Researcher: This site on a bacterial N-acetyltransferase domain-containing protein combines a strand's backbone hydrogen-bonding groups with aromatic rings and charges of both signs. How does a 65-residue minibinder cover the greasy parts without burying polar groups unpaired?

The target is MTFWTAWDGDALLGCGALKSLGADHGEIKSMRTARAHLRKGVPQAVLTVLLNEAERRGYARINLETGSSPAFLPAHALYARNGFARCGPFGDYLPNAFSVFMSKALPVRPAW

The starting binder is MELRLREETVAPFPIKGRTIRVYRLSPPGSRRGRRMSKARLAQVIRMPAEASSEDLEELLRMARN

Computed backbone of the complex, before any changes:
Amino acid sequence: MTFWTAWDGDALLGCGALKSLGADHGEIKSMRTARAHLRKGVPQAVLTVLLNEAERRGYARINLETGSSPAFLPAHALYARNGFARCGPFGDYLPNAFSVFMSKALPVRPAW
Amino acid sequence: MELRLREETVAPFPIKGRTIRVYRLSPPGSRRGRRMSKARLAQVIRMPAEASSEDLEELLRMARN
Repeated sequence: MTFWTAWDGDALLGCGALKSLGADHGEIKSMRTARAHLRKGVPQAVLTVLLNEAERRGYARINLETGSSPAFLPAHALYARNGFARCGPFGDYLPNAFSVFMSKALPVRPAW
Repeated sequence: MELRLREETVAPFPIKGRTIRVYRLSPPGSRRGRRMSKARLAQVIRMPAEASSEDLEELLRMARN
């Protein structure tokens, strides 16, 4: 699992991680933004880095789990405008009322 | 017990009079990046206060020798 951190000088603003689920499948984990830095583009900056790395790894699909309560609506919107769509549970996840699962297909580079 | 991580610059993100800098974290034995200061490492360990314990355990495993 690989971690990234976002900073303004020495102030930690947020983080995110990318976990391999297999040769061509990844999971975004540990997406967090410091409360004082909400609405400052930190989640988008981290997500851009994660998606670029997933493409560099040759992943065909990337998934995530997030919360289902209204507090997570901004996260849902962020993921949706970056091409994620809702899906069923993946990997070892079980369905539950407190989780929303999302998935994005990534461009597969032609071998030719 | 010593916790150590390295950090490697990925890209700056200029946003309205500030620059957000994103770093990749690496194990202490990596040849990539630079040693993370104790002050920065302390913030990273504390940020997942409400995160999955699995994710925190993985980060700590990376930070140990």

Modeller: The binder's second strand pairs with target F3, T5 and W7. Its first strand lies against a target helix, and its two helices reach target residues including F3, L12 and R32. Every structure and outcome here is computed, with no experimental confirmation.

Researcher: What's the likely effect of the binder substitutions V10M+L25M+E54S?

Modeller: Likely a large loss in binding. On the second strand, methionine keeps leucine's contacts with target F3 and T5. But binder position 10 leaves target V49, serine gives up the second helix's salt bridge to target K19, and the binder shifts. No single substitution can be blamed.

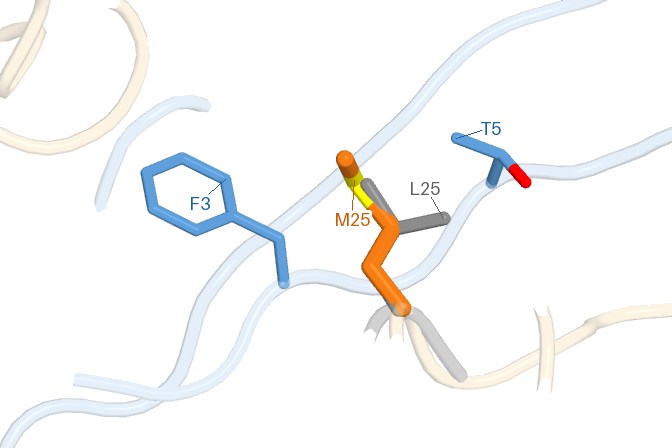
L25M beside target F3 and T5, with the old side chain gray, the new one orange and target residues blue. Only one of the repeated predictions is pictured each time, with dashes for its possible hydrogen bonds; the description keeps to bonds found in a majority of the models.

Researcher: Does F13I+R24F+D55Q do anything to binding at all?

Modeller: Yes, it is predicted to weaken it greatly. Originally, binder F13 rests on target A45 and V49, binder R24 on target T2 and W4, and binder D55 pairs with target K29. Glutamine cannot keep that salt bridge, but the mutant has no reliable placement, so its contacts are unknown.

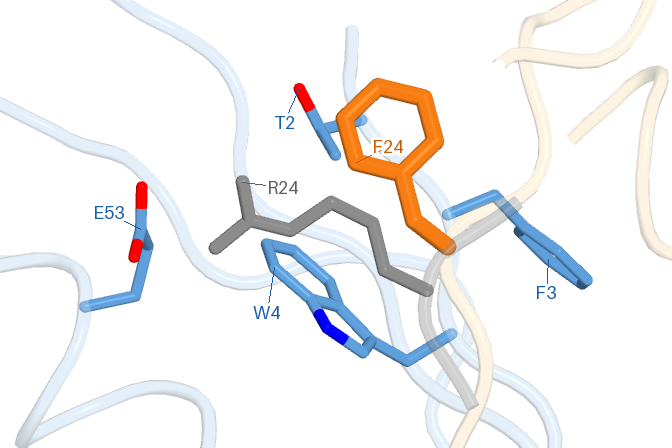
R24F beside target T2, F3, W4 and E53.

Researcher: Will R21Q+R24P+E50S+A51M let the binder engage the target more strongly?

Modeller: No, far less strongly in the prediction, with no dependable bound arrangement. Binder positions 50 and 51 start near target R32, while 21 and 24 belong to the pairing strand. Proline lacks an amide hydrogen and restricts the backbone, so it may distort that strand.

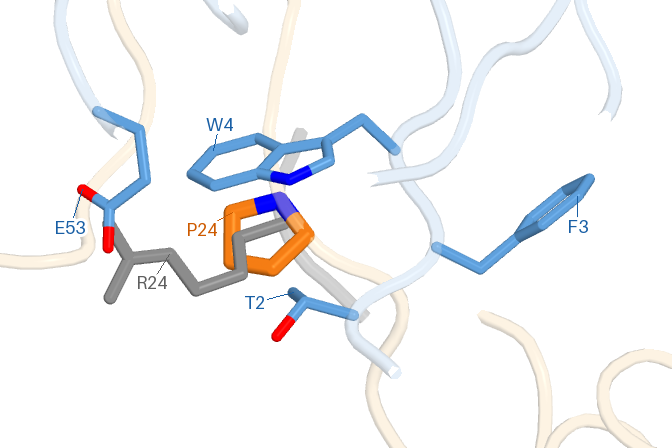
R24P beside target T2, F3, W4 and E53.

Researcher: Y23H+R40M: good idea or bad idea for binding?

Modeller: Bad idea; predicted binding drops sharply. Histidine keeps tyrosine's backbone bond to target T5 and its contact with target W7. Methionine, in the first helix, also touches that tryptophan, but loses arginine's salt bridge to target D10 and hydrogen bond to the target G9 backbone. Losing these polar anchors may explain why the binder shifts.

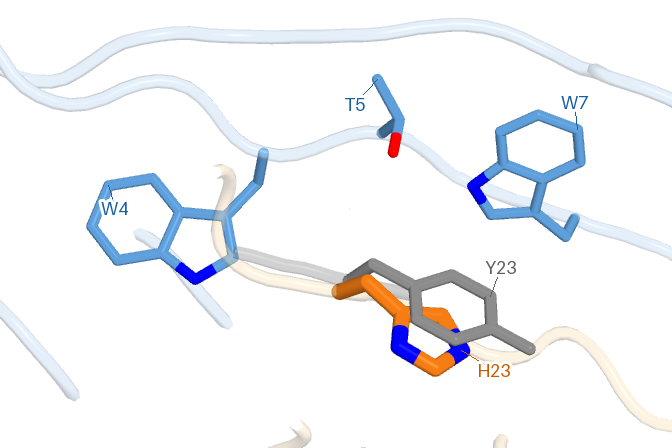
Y23H beside target W4, T5 and W7.

Researcher: Evaluate the effect of I15A+R21K+R24Y+E58I on affinity.

Modeller: Predicted affinity decreases greatly. Alanine shortens a side chain that meets target G41, tyrosine replaces the arginine over target W4, and isoleucine replaces the glutamate against target M1 and F3. The mutant's position is too uncertain to show which matters.

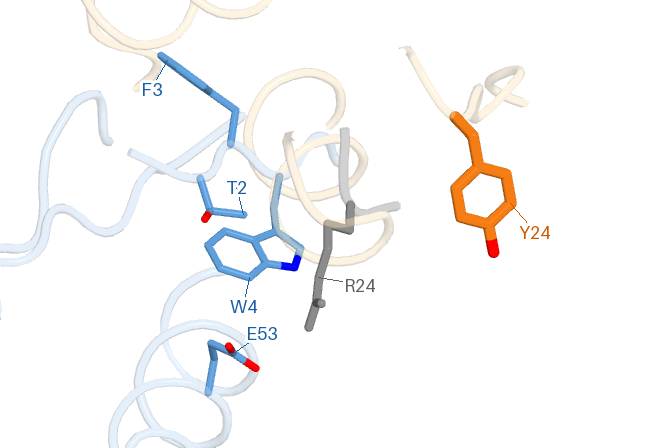
R24Y laid onto the earlier design's pose, beside target T2, F3, W4 and E53.

Researcher: What's the likely effect of Y23W+E54N+L59N?

Modeller: Likely a large loss. Tryptophan preserves tyrosine's contacts, but the asparagines surrender the salt bridge to target K19 and the packing against target F3. The binder shifts, and its D55 loses target M1 and S30. A loosened second helix is a plausible cause.

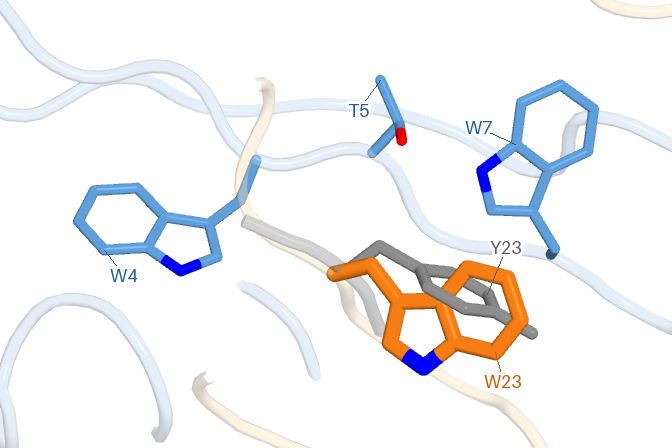
Y23W beside target W4, T5 and W7.

Researcher: Does R18F+I20T+M47D do anything to binding?

Modeller: Yes, it severely weakens modelled binding, leaving no trustworthy placement. Binder M47, in the first helix, normally nestles among target L12, G14, C15, R32 and A34, where burying aspartate could be costly. The mutant also removes the charge that pairs with target D8 and puts a polar group where isoleucine meets target L13 and V42.

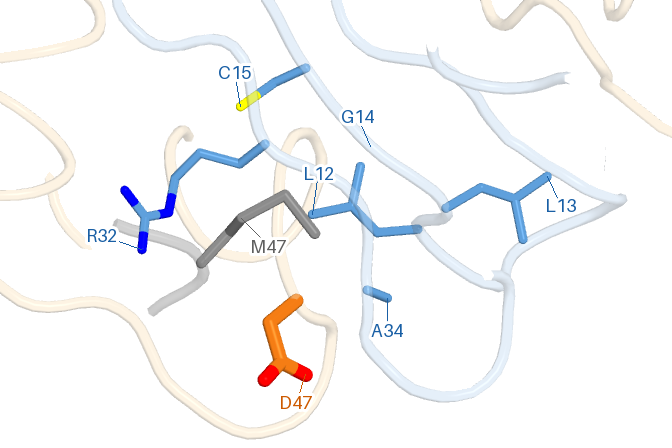
M47D laid onto the earlier design's pose, among target L12, G14, C15, R32 and A34.

Researcher: Will R40S+M47V make the binder hold more strongly?

Modeller: No, it is expected to hold far less strongly. Serine is probably too short to replace arginine at target G9 and D10, and branched valine lacks methionine's reach toward target G14 and C15. That is inference from the old contacts, since the mutant cannot be placed reliably.

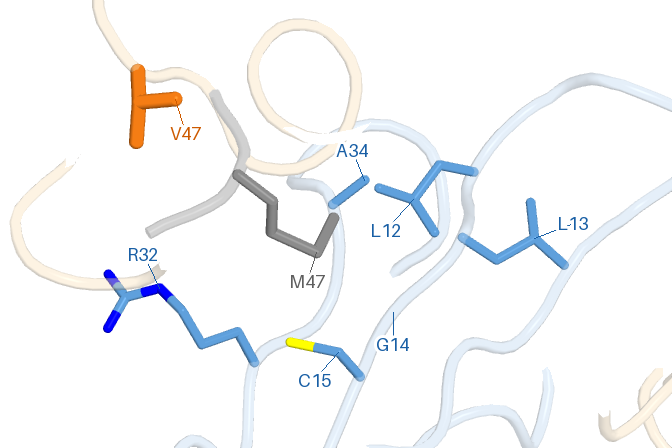
M47V laid onto the earlier design's pose, among target L12, G14, C15, R32 and A34.

Researcher: Is R21H+M47E+M62L a good idea or a bad one?

Modeller: A bad one; computed binding falls steeply, and the bound geometry is unresolved. Binder R21 originally bonds to target W7 through its backbone, and binder M62 touches target F3. Glutamate approaches methionine's length, so length alone may not suffice at binder position 47, although the accompanying substitutions cloud that reading.

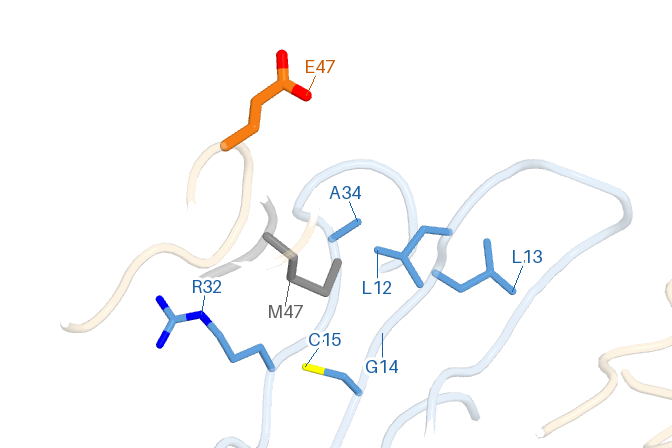
M47E laid onto the earlier design's pose, among target L12, G14, C15, R32 and A34.

Researcher: Evaluate I20V+R21K+P48V, still against the starting design.

Modeller: Predicted affinity increases. Binder P48 has no lasting target contact, whereas valine there reaches target F3, and removing proline may also steady the first helix. Binder V20 keeps target L13 but lets go of target V42, and lysine retains the backbone bond to target W7. Binder T9 replaces V10 and F13 against target V49. All three substitutions carry forward in the best design so far.

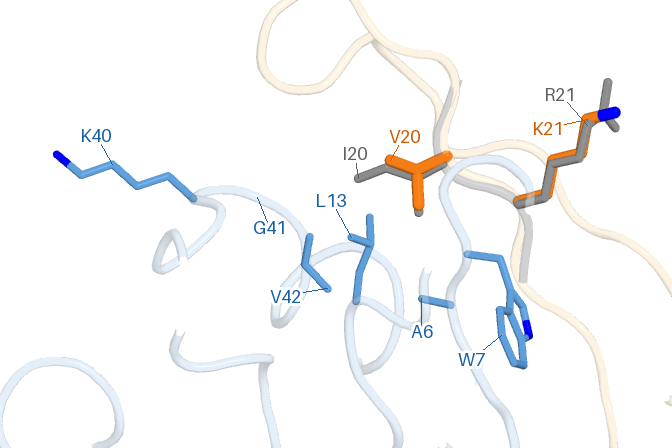
I20V+R21K beside target A6, W7, L13 and V42.

Researcher: What's the likely effect of adding T9R+Y23T?

Modeller: Likely a gain in binding. Threonine keeps the backbone bond to target T5 and trades tyrosine's ring packing for hydrogen bonds to target T5 and W7. A small polar side chain may fit better here. Binder position 9 releases target V49, while binder F13 regains it and adds target T48, so either substitution could contribute. Both are kept.

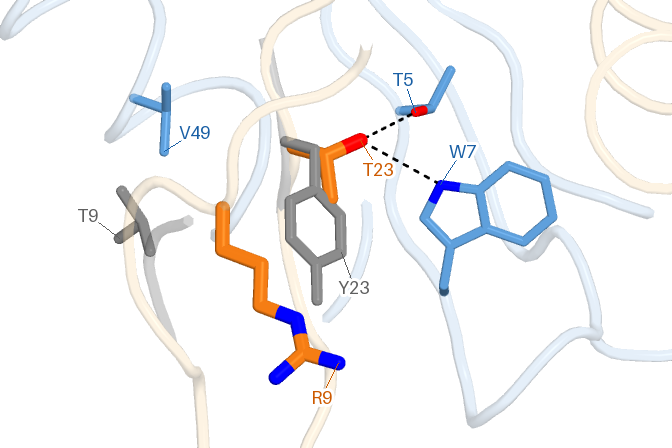
Y23T+T9R beside target T5, W7 and V49.

Researcher: Does V20W+Q43F+E50Y+L59Y change binding at all?

Modeller: Yes, it is predicted to be much weaker than in the best design so far. Tryptophan extends beyond target L13 to target K40, G41, V42 and A45, and binder Y59 still meets target F3. However, phenylalanine loses glutamine's hydrogen bonds to the target backbone at D10 and L12, and binder Y50 loses the salt bridge to target R32. Extra packing apparently fails to compensate, or the bulk itself fits poorly.

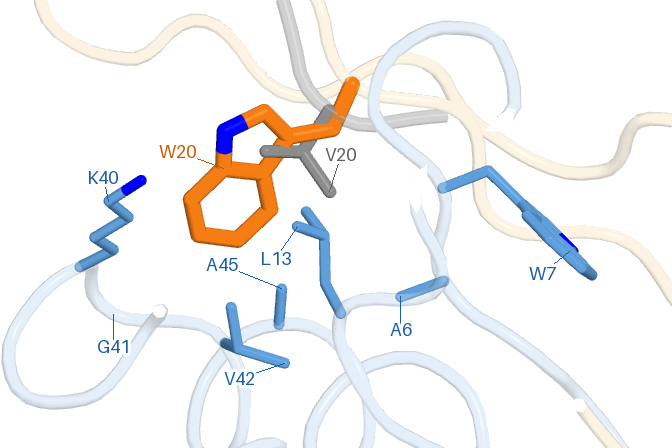
V20W beside target L13, K40, G41, V42 and A45.

Researcher: Will M47H+E50D+L59F engage the target more strongly?

Modeller: No, much less strongly, as modelled. Histidine gains a hydrogen bond to the target R32 backbone but loses methionine's contacts with target G14 and A34. The shorter aspartate forfeits the salt bridge to target R32. Phenylalanine stays on target F3 while binder V48 comes off it, possibly through crowding.

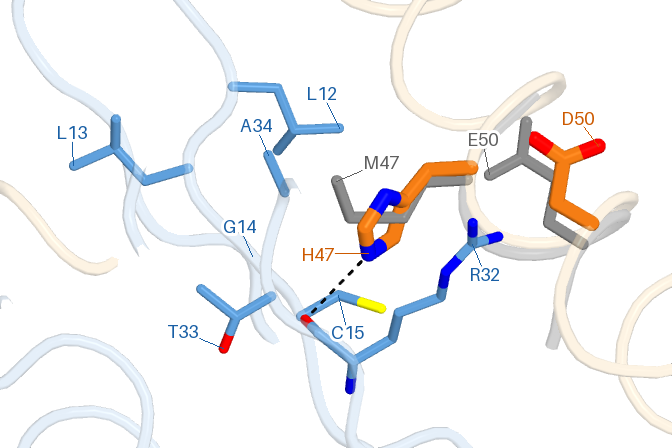
M47H+E50D beside target L12, G14, C15, R32, T33 and A34.

Researcher: F13H+V20L+D55E+L59I: good idea or bad idea?

Modeller: Bad idea; expected binding drops a long way. Histidine abandons the target helix at A45, T48 and V49 for target D8. Glutamate keeps hydrogen bonds to target S30 but loses aspartate's salt bridge to target K29, suggesting that geometry matters as well as charge. Leucine adds target A6, and isoleucine keeps target F3.

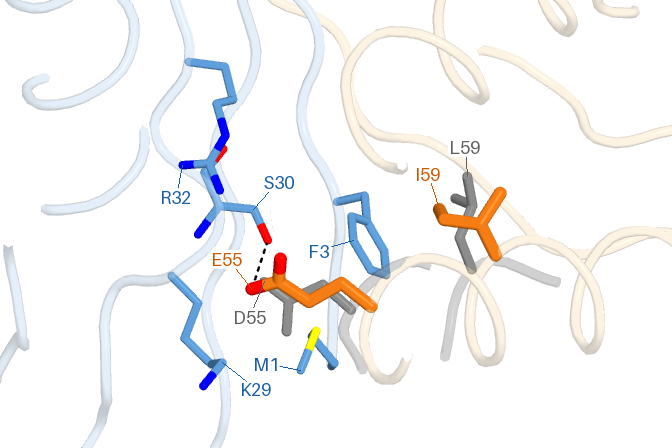
D55E+L59I beside target M1, F3, K29, S30 and R32.

Researcher: Evaluate the effect of K16D+T19I+R35M+E57R on affinity.

Modeller: Computed affinity increases, and all four join the best design so far. Binder D16, in a loop, now grazes target L38, R39 and K40, so exchanging positive charge for negative may suit that basic patch. Binder I19 only brushes target W7, and binder positions 35 and 57 still make no lasting contact, though binder M36 now settles against target W7. The contacts explain this gain only partly.

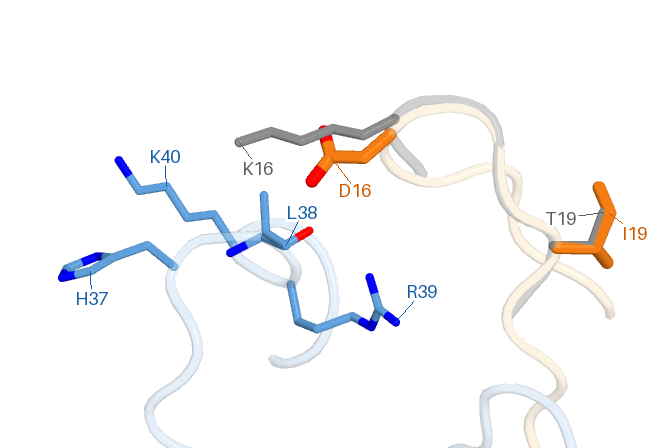
K16D+T19I with target H37, L38, R39 and K40.

Researcher: What's the likely effect of T23N+E50D?

Modeller: Likely no real change, so neither is adopted. Asparagine keeps the strand pairing and lies against target W7, without threonine's side-chain hydrogen bonds. Aspartate again loses the salt bridge to target R32. Unless opposing effects cancel, those bonds are dispensable, which points toward M47H or L59F in the earlier loss involving E50D.

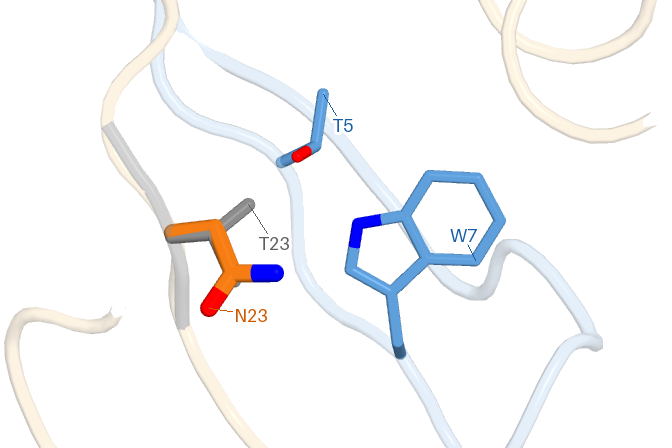
T23N beside target T5 and W7.

Researcher: Does I15S+R18K+E58Q do anything to binding?

Modeller: Yes, it weakens predicted binding. Serine loses isoleucine's packing against target G41 and V42, and lysine, though still positive, does not keep arginine's salt bridge to target D8. Glutamine preserves the contacts with target M1 and F3, making the first two substitutions likelier causes.

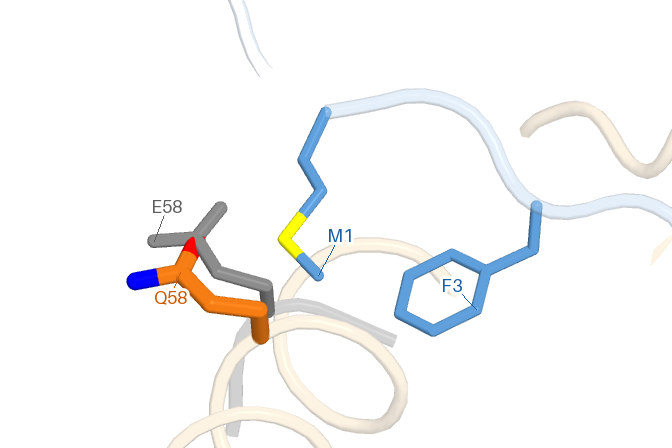
E58Q beside target M1 and F3.

Researcher: Will I19L+L25F+E58I give a stronger hold on the target?

Modeller: No, a far weaker one is predicted. Leucine still only skims target W7, phenylalanine keeps the backbone bond to target F3 and the packing on target F3 and T5, and isoleucine still meets target M1 and F3. These nearly unchanged contacts do not explain the loss.

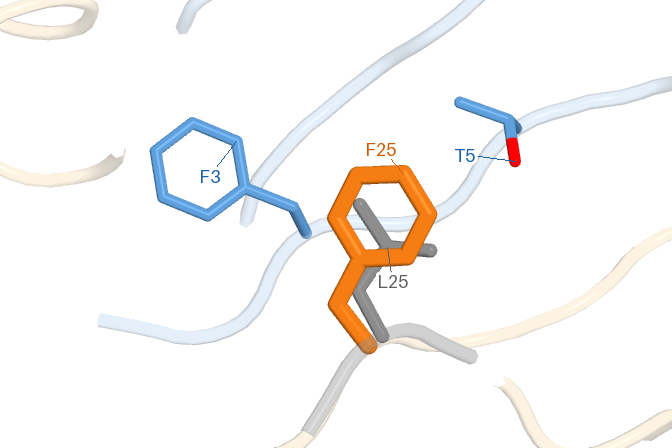
L25F beside target F3 and T5.

Researcher: Is D16F+R40E a good or bad idea for binding?

Modeller: Bad; modelled binding drops. Glutamate still touches target W7, but loses the hydrogen bond to target G9 and puts a negative charge beside target D10, probably turning attraction into repulsion. Phenylalanine also gives up the binder loop's light contact with the basic patch.

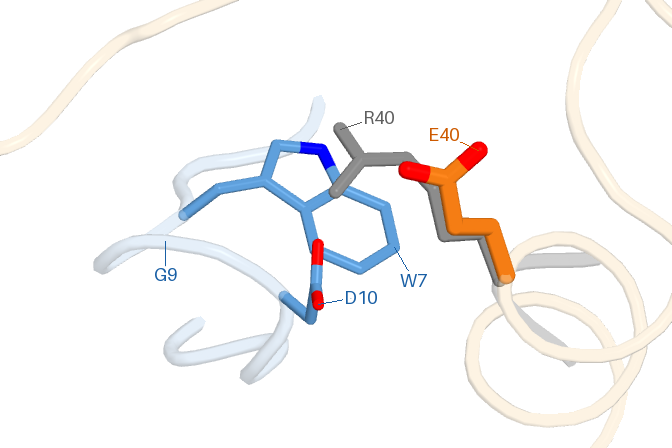
R40E beside target W7, G9 and D10.

Researcher: Which design comes out best overall?

Modeller: The one combining I20V+R21K+P48V, T9R+Y23T and K16D+T19I+R35M+E57R. It is predicted to bind far better than the start, with a confidently modelled interface.

Its sequence is MELRLREERVAPFPIDGRIVKVTRLSPPGSRRGRMMSKARLAQVIRMVAEASSEDLRELLRMARN

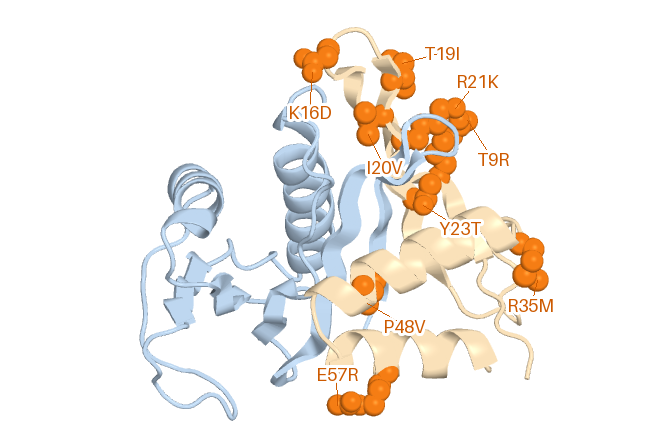
The final complex, with the target pale blue, the binder pale orange and side chains that differ from the start as orange spheres.

Researcher: What does this target want from a binder?

Modeller: The substitutions come in groups, so individual preferences are inferences. The predictions favor a regular strand whose binder positions 21, 23 and 25 pair with target W7, T5 and F3, carrying compact valine at 20, a small polar residue at 23 and leucine at 25. They favor hydrophobic packing around it: binder F13 and I15 on the target helix, binder M47 against target L12, G14 and C15, and binder V48, L59 and M62 around target F3.

The favored polar partners are binder R18 for target D8, binder R40 for target D10, binder Q43 for the nearby target backbone, and binder D55 for target K29 and S30. An acidic loop residue near target R39 and K40 may help.

They argue against proline in the pairing strand, charged, polar or shorter replacements for binder M47, an acid facing target D10, and trading polar contacts for aromatic bulk. Even substitutions that conserve charge deserve caution, since a salt bridge also depends on a side chain's reach and shape.